# Shaping a nanobody against a DUF4440 protein

Our starting design is a nanobody of 112 residues, modelled lying across the helices of a DUF4440 domain-containing protein from Actinomycetes. Every structure and outcome here is a computed prediction, and none comes from an experiment.

The target sequence: MPDRHSDEQHILSLEDLRYEAVLSSDFDAFAELCHEELVYAHSNGERDDLRGYVDKCRQGVYVYHRIDHPVDQVKILGDIALVLGEMQAELTIRGTRTELDNSALAVWIRVGTSWKLLAYQPTPKPVKAALGQRGPTASAGSTP

The starting nanobody: EVQLVESGGGLVQAGGSLRLSCVASGITSSREIMAWYRQPPGNERDWVATIFKKLTNYADSVKGRFTVSRDNAKNTLYLQMNSLEPEDTATYYCWDQSNNIWGQGTLVTVSS

Predicted complex (target, then binder):
């Protein structure tokens, strides 16, 4: 039977699926991947429960156009899995196009035989300063 | 009682194609997360592909060559394998997350 290696691979596949669900506007699929007690945090400090986040997505409050979510590490401790990585996105929030560049923690919990998304916490990354490069970055700001 | 039975494995030359089937008894819903795994001889079982509703994803080693799909009317999960390589040689298993049930496996041998 599978062990920690297979569990990590499964968690990674679930991370991909939850992001693909919101990108493809399959919010029923997203909700089914989540624990009913989901805490979904946003980089502006607001928090939604599952219904609140899904309702906002269905209403077009959040419309995702691109999400890159490289994973740095998966830690599995019993029935808890931590996914440490990044979330870089282009989205429209209440009609305004914006970009996100966050570090991210996702928490998955095993319920019976299934893993469910229990928590998501982004943290905005600092704007990178131009470093002692002789060139290109002295005048340029970047979008947050 | 839920059971999964894989079929369609066999010997194929490199560059060839195979389609694996996984027939489920007692399963009636596309709401279940199902996956294909493979175990190369003497190695750990590795993930290949997952399907959930219309959503699919794949291990990097098989992207663009393998396609997972399901036919709910037949309670069957499929894995279409194209451009097979000797490194794809393995016993292939289907898996149902909701019931934590594995099939018995079907052997795929890709000769050079």
């Amino acid at each position: 039977m599978p062990d920690r290696h297979s569990d990590e691979q499964h968690i990674l596949s679930l991370e991909d699926l939850r992001y693909e669900a919101v990108l493809s506007s399959d919010f029923d699929a997203f909700a089914e991947l989540c624990h009913e007690e989901l805490v979904y945090a946003h980089s502006n400090g607001e928090r939604d429960d599952l219904r609140g986040y899904v309702d906002k997505c269905r209403q077009g409050v959040y419309v995702y156009h691109r999400i890159d979510h490289p994973v740095d590490q998966v830690k599995i401790l019993g029935d808890i899995a931590l996914v440490l990585g990044e979330m870089q996105a282009e989205l429209t929030i209440r009609g305004t196009r914006t970009e996100l560049d966050n570090s991210a923690l996702a928490v998955w919990i095993r319920v019976g035989t299934s893993w469910k998304l229990l928590a998501y916490q982004p943290t905005p990354k600092p704007v990178k300063a131009a470093l002692g490069q002789r060139g290109p970055t002295a005048s340029a700001g970047s979008t947050p | 009682e839920v059971q999964l039975v894989e079929s369609g494995g066999g010997l194929v030359q490199a560059g060839g194609s195979l389609r694996l089937s996984c027939v489920a008894s007692g399963i009636t819903s596309s709401r279940e997360i199902m996956a294909w795994y493979r175990q190369p001889p003497g190695n750990e079982r590795d993930w290949v592909a997952t399907i959930f509703k219309k959503l699919t994803n794949y291990a990097d080693s098989v992207k663009g060559r393998f396609t997972v799909s399901r036919d709910n009317a037949k309670n069957t999960l499929y894995l279409q394998m194209n451009s097979l390589e000797p490194e794809d040689t393995a016993t292939y298993y289907c898996w149902d997350q909701s019931n934590n049930i594995w099939g018995q496996g079907t052997l795929v041998t890709v000769s050079s």

Residues are numbered sequentially along each chain, without an antibody scheme.

The nanobody's framework residues Asp46 and Trp47 hydrogen-bond to the target's His5 and Gln9. Its CDR2 loop covers the target from Ser13 to Ala21 and from Ala29 to Leu33, while binder Arg31 and Lys53 form salt bridges with target Glu32. CDR3 reaches the target's His10, Thr113 and Ser114.

Each variant is built on the best design so far, which we call the template, and is compared with it.

## 1. Position 52

We begin with tyrosine in place of Phe52, a CDR2 residue whose ring rests against the target's Ala29, Glu32 and Leu33.

By the score, this variant is far inferior, and the model cannot place it with confidence. Tyrosine adds only a hydroxyl group, so the likely explanation is a snug, largely nonpolar site with little room for it, or no hydrogen-bonding partner. We keep the starting design.

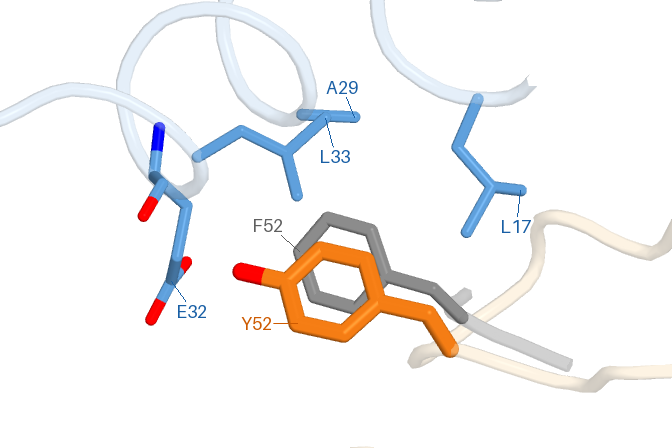
Tyrosine in place of Phe52, with the old side chain in gray, the new one in orange, and target Leu17, Ala29, Glu32 and Leu33 in blue. In every panel, a dashed line is a polar contact in that particular model; the text goes by what most predictions agree on, which may be fewer bonds.

## 2. Positions 52 and 55

Now we have proline in place of Phe52 and isoleucine in place of Leu55. The phenylalanine covers the patch around target Ala29, and the leucine, also in CDR2, touches target Ala21.

The pair is far inferior by the score, with no dependable binding pose. Proline removes the aromatic ring and constrains the backbone, while isoleucine moves a branch closer to the main chain. Either could unsettle CDR2, and neither is kept.

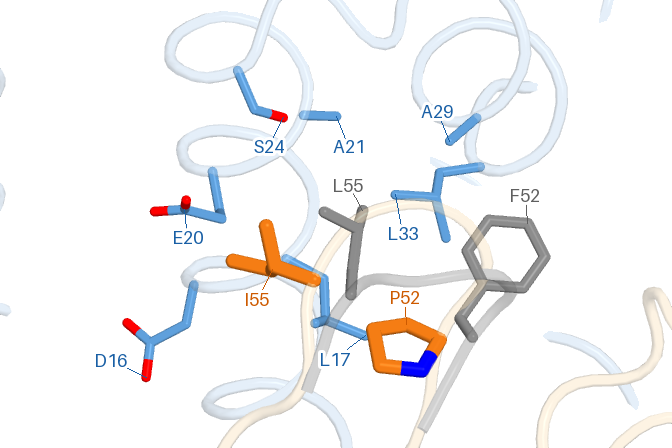
Proline in place of Phe52 and isoleucine in place of Leu55, laid onto the template's pose near target Leu17, Ala21, Ala29 and Leu33.

## 3. Positions 33 and 100

This variant has tyrosine in place of both Ile33 and Asn100. Ile33, in CDR1, only grazes the target's His10, Leu14 and Leu33. Asn100, in CDR3, lies against target Thr113.

The score rates the result far inferior, and its position on the target is uncertain. Two bulky rings may be more than the interface can accommodate, though we cannot say which matters more. The template stands.

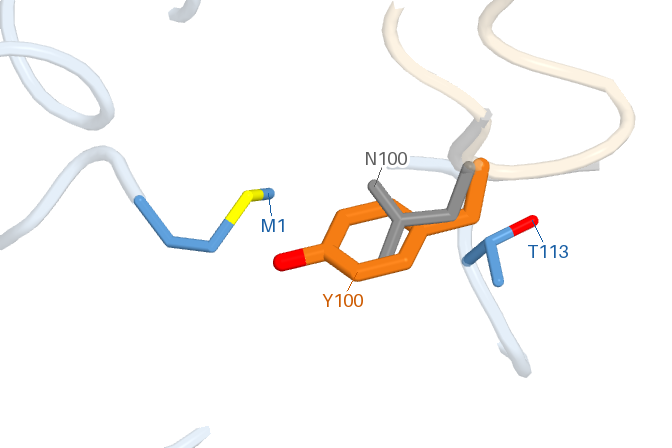
Tyrosine in place of Asn100, laid onto the template's pose beside target Met1 and Thr113.

## 4. Positions 33 and 100

At the same positions, we take valine in place of Ile33 and aspartate in place of Asn100. The old residues make light contact around target Leu14 and pack against target Thr113, respectively.

This variant is superior by the score and becomes the template. Val33 settles against target Leu14, Asp100 keeps the Thr113 contact, and binder Gln97 gains a hydrogen bond to the backbone of target Trp115. Valine is one carbon smaller than isoleucine, and aspartate retains asparagine's shape, so the surfaces may simply seat more closely. The credit belongs to the pair.

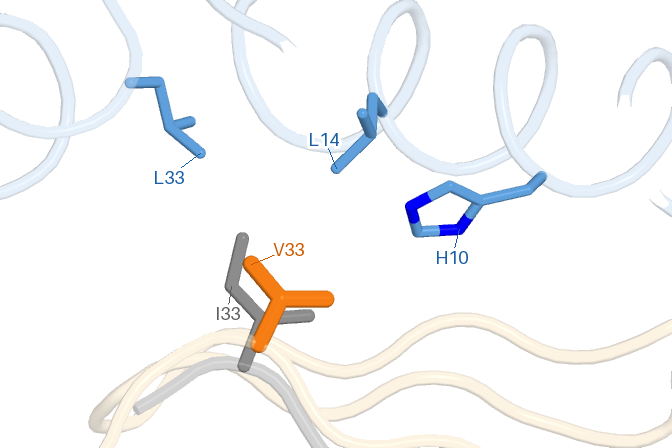
Valine in place of Ile33, with target His10, Leu14 and Leu33.

## 5. Positions 52 and 99

Next comes isoleucine in place of Phe52, with threonine in place of Asn99. Phe52 still meets target Ala29, Glu32 and Leu33, whereas Asn99, in CDR3, just brushes target Thr113.

No reliable pose emerges for a variant that is far inferior by the score. Isoleucine is hydrophobic but lacks a broad, flat face, which this patch may need. The threonine could also contribute, and both are set aside.

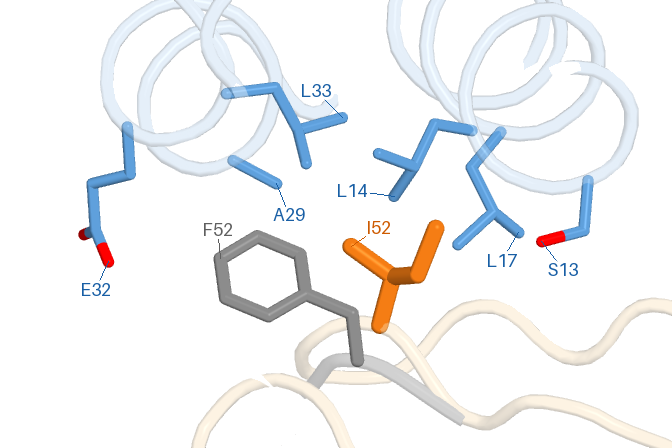
Isoleucine in place of Phe52, laid onto the template's pose near target Leu17, Ala29, Glu32 and Leu33.

## 6. Positions 52 and 55

Consider aspartate in place of Phe52 and proline in place of Leu55. The ring lies on its usual patch, and in this template the leucine touches target Glu20 as well as Ala21.

By the score the combination is far inferior, and the model finds no convincing arrangement. Aspartate would bring a negative charge to nonpolar residues and to the target's acidic Glu32, while proline could distort the loop. We carry neither forward.

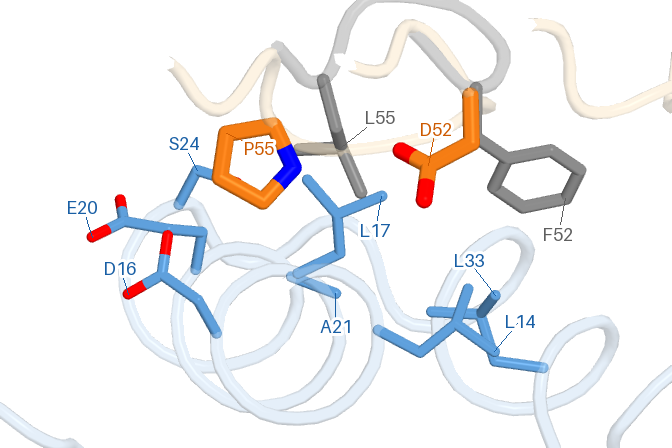
Aspartate in place of Phe52 and proline in place of Leu55, laid onto the template's pose near target Leu17, Glu20, Ala21 and Leu33.

## 7. Positions 55 and 97

Here we have valine in place of Leu55 and threonine in place of Gln97. Leu55 leans on target Glu20 and Ala21. Gln97, in CDR3, hydrogen-bonds to target His10 and the Trp115 backbone, packs against Ser114, and bonds to Thr113 through its own backbone.

The outcome is far inferior by the score, without a trustworthy pose. Both substitutions shorten a contacting side chain, so one or both may fall short of their partners. The template is unchanged.

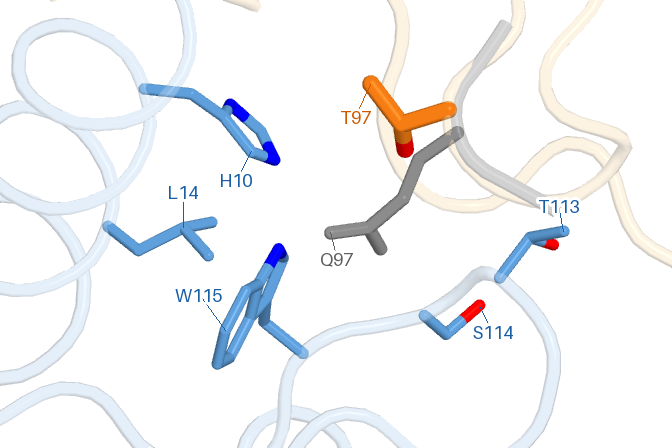
Threonine in place of Gln97, laid onto the template's pose near target His10, Thr113, Ser114 and Trp115.

## 8. Positions 57 and 95

We move to phenylalanine in place of Asn57 and tyrosine in place of Trp95. Asn57, in CDR2, hydrogen-bonds to target Asp16 and the Ser13 backbone, and packs against Ser13 and Leu17. Trp95, in CDR3, rests on target His10.

This pair, too, is far inferior by the score and cannot be confidently positioned. Phenylalanine's side chain cannot make those hydrogen bonds, and tyrosine offers histidine a smaller ring system. Either loss could matter, and both substitutions are dropped.

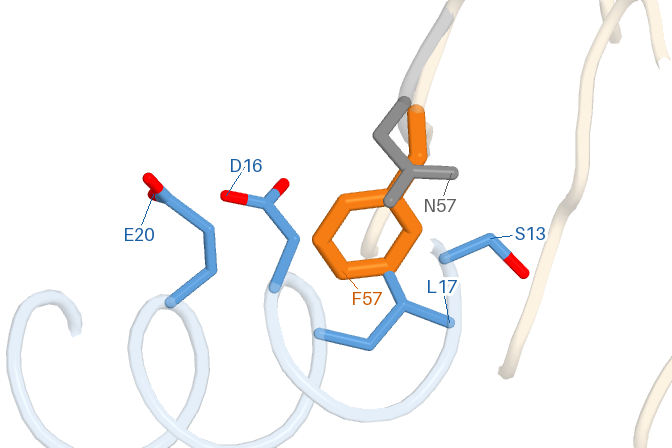
Phenylalanine in place of Asn57, laid onto the template's pose near target Ser13, Asp16, Leu17 and Glu20.

## 9. Position 55

Now take a single substitution, glutamate in place of Leu55, whose contacts are target Glu20 and Ala21.

The score marks it far inferior, and the predicted pose is unreliable. A carboxylate here probably gives up nonpolar packing while being repelled by target Glu20. Leucine stays.

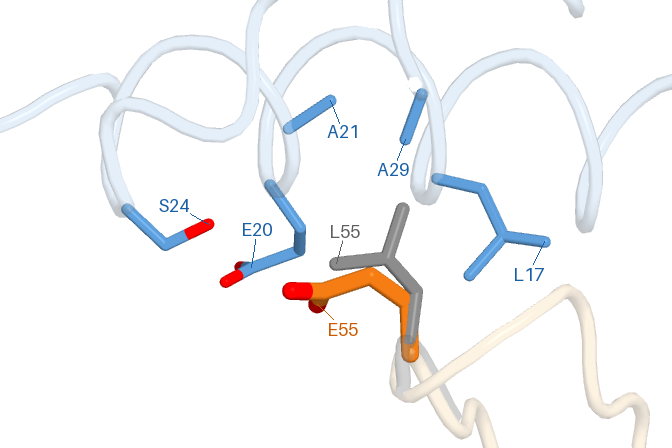
Glutamate in place of Leu55, laid onto the template's pose near target Leu17, Glu20, Ala21 and Ala29.

## 10. Positions 32 and 100

This time glutamine goes in place of both the binder's Glu32 and its Asp100. The first, in CDR1, scarcely reaches target Ser114, and the second packs against target Thr113.

The variant is far inferior by the score, with no well-defined pose. It removes two negative charges and lengthens residue 100, but such modest contacts do not explain so large a drop. We retain the template.

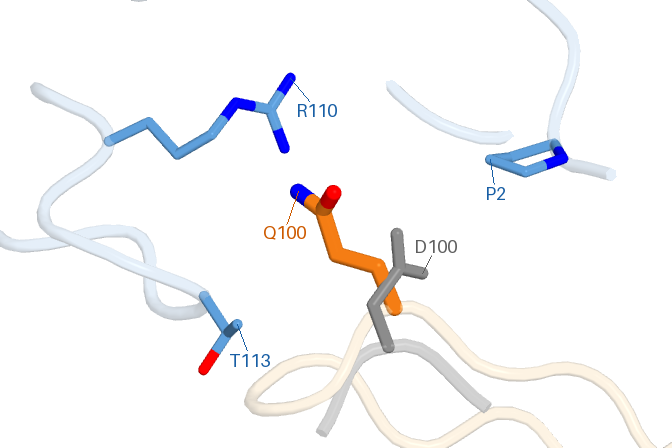
Glutamine in place of Asp100, with target Pro2, Arg110 and Thr113.

## 11. Position 97

We turn to glutamate in place of Gln97, the residue linking CDR3 to the target's His10, Thr113, Ser114 and Trp115.

By the score, glutamate is superior, and this becomes our template. Glu97 preserves all those contacts and adds packing against His10, while binder Leu55 gains contact with target Ala29. Glutamate has the same reach as glutamine, and its carboxylate is plausibly a better acceptor for hydrogen bonds from histidine and a backbone NH. With only one substitution, we can assign the gain to it.

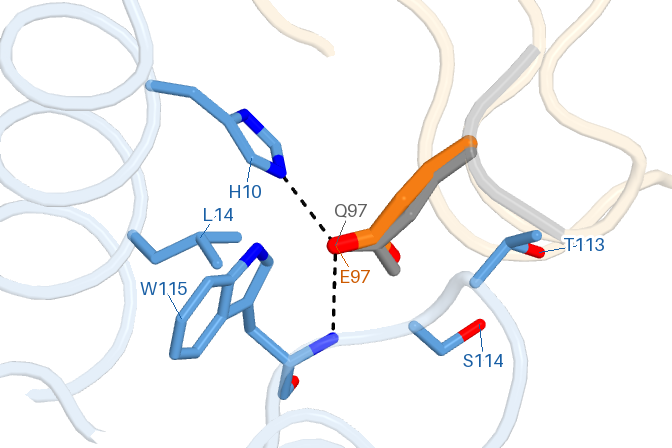
Glutamate in place of Gln97, with target His10, Thr113, Ser114 and Trp115.

## 12. Position 55

Next is arginine in place of Leu55, which now touches the target's Glu20, Ala21 and Ala29.

Arginine is inferior by the score. It keeps the Ala21 contact, hydrogen-bonds to target Ser24 and forms a salt bridge with target Asp26. However, it gives up Glu20 and Ala29, and binder Asn57 stops packing against target Asp16. Polar bonds near the solvent apparently do not repay the lost fit. Positive charge is tolerated better than negative charge was, but we keep leucine.

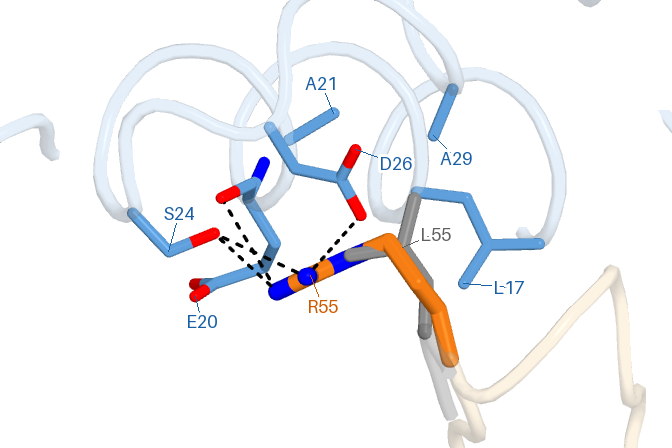
Arginine in place of Leu55, with target Glu20, Ala21, Ser24, Asp26 and Ala29.

## 13. Positions 32 and 33

Within the binder's CDR1, we have glutamine in place of Glu32 and leucine in place of Val33. The glutamate has no consistent target contact in this template, and the valine packs against target Leu14.

The pair is inferior by the score and is not kept. The glutamine makes no lasting contact either. The leucine meets target His10 instead of Leu14, and binder Thr50 loses its contact with target Leu17. The larger side chain may shift the surfaces, although the lost charge could also play a part.

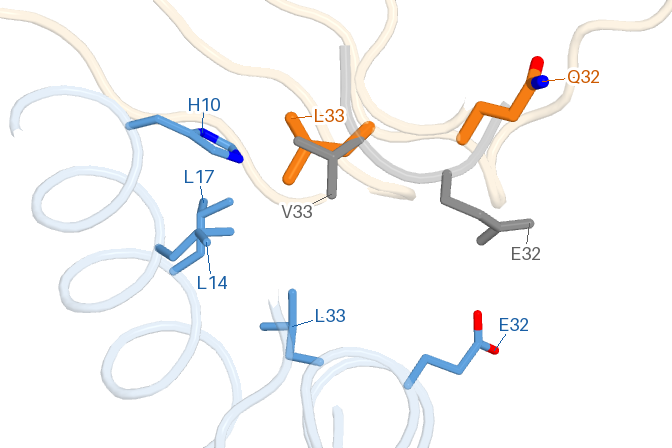
Leucine in place of binder Val33 and glutamine in place of binder Glu32, near target His10, Leu14, Leu17 and Leu33.

## 14. Positions 57 and 99

Here is serine in place of Asn57, with histidine in place of Asn99. Asn57 packs against target Ser13, Asp16 and Leu17, hydrogen-bonding to Asp16 and the Ser13 backbone. Asn99 only skims target Thr113.

This variant is superior by the score, and both substitutions enter the template. Ser57 keeps the Asp16 hydrogen bond and packs against Ser13 and Asp16, but gives up the backbone bond and Leu17. His99 remains peripheral. Binder Leu55 now reaches target Leu17, while binder Thr50 loses that contact and Lys53 packs less against target Glu32.

The smaller serine may let CDR2 settle differently, but the contacts give no clear explanation, and we cannot separate the two substitutions.

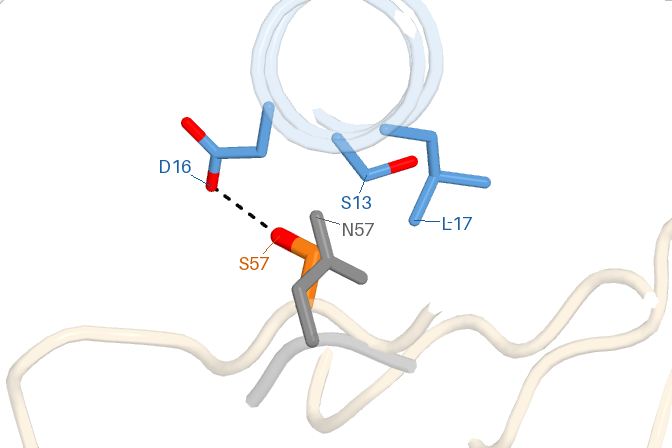
Serine in place of Asn57, with target Ser13, Asp16 and Leu17.

## 15. Position 33

Now consider tryptophan in place of Val33, which in this template lightly touches the target's His10, Leu14 and Leu33.

By the score, tryptophan is far inferior. It does pack against target Leu14, Leu17 and Leu33. Binder Phe52 also gains target Leu17, and binder Glu44 and Arg45 pick up target His5. But binder Thr50 loses its hydrogen bond to target Ser13, Ser57 stops packing on that serine, and Leu55 leaves target Glu20. The large ring probably acts as a wedge, making its own contacts at the expense of CDR2. Valine stays.

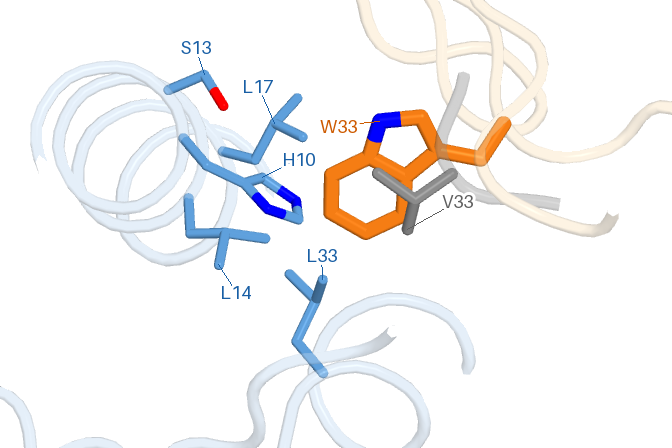
Tryptophan in place of Val33, with target His10, Ser13, Leu14, Leu17 and Leu33.

## What this target asks of a binder

The best design overall is variant 14, which carries Val33, Ser57, Glu97, His99 and Asp100. It is far superior to the start by the score, and its interface is predicted with confidence.

Its sequence: EVQLVESGGGLVQAGGSLRLSCVASGITSSREVMAWYRQPPGNERDWVATIFKKLTSYADSVKGRFTVSRDNAKNTLYLQMNSLEPEDTATYYCWDESHDIWGQGTLVTVSS

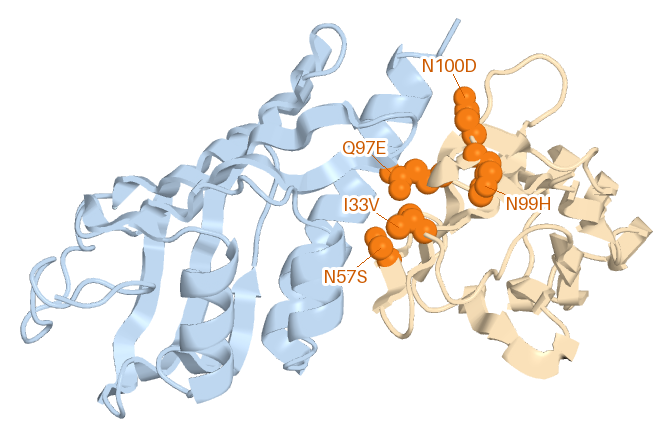
The whole final complex, with the target in pale blue, the binder in pale orange, and side chains that differ from the start as orange spheres.

The predictions favor nonpolar packing from CDR2, with phenylalanine at binder position 52 against target Ala29 and Leu33, and leucine at 55 across target Leu17, Glu20, Ala21 and Ala29. Beside them, binder Lys53 pairs with target Glu32, and the small hydroxyl side chains of binder Thr50 and Ser57 bond to target Ser13 and Asp16.

In CDR3, they favor glutamate at 97, long enough to link target His10 and the Trp115 backbone, with binder Trp95 packed against that histidine. Binder Ser98 and Asp100 meet target Thr113, while the framework's Asp46 and Trp47 hold target His5 and Gln9. A small nonpolar residue suits binder position 33. The support for Val33, Ser57, His99 and Asp100 comes from paired substitutions, so their individual benefits are less certain.

The predictions argue against bulk at binder position 33, charge at 55, and even an added hydroxyl on the ring at 52. On this surface, new contacts appear worthwhile only when the surrounding fit survives.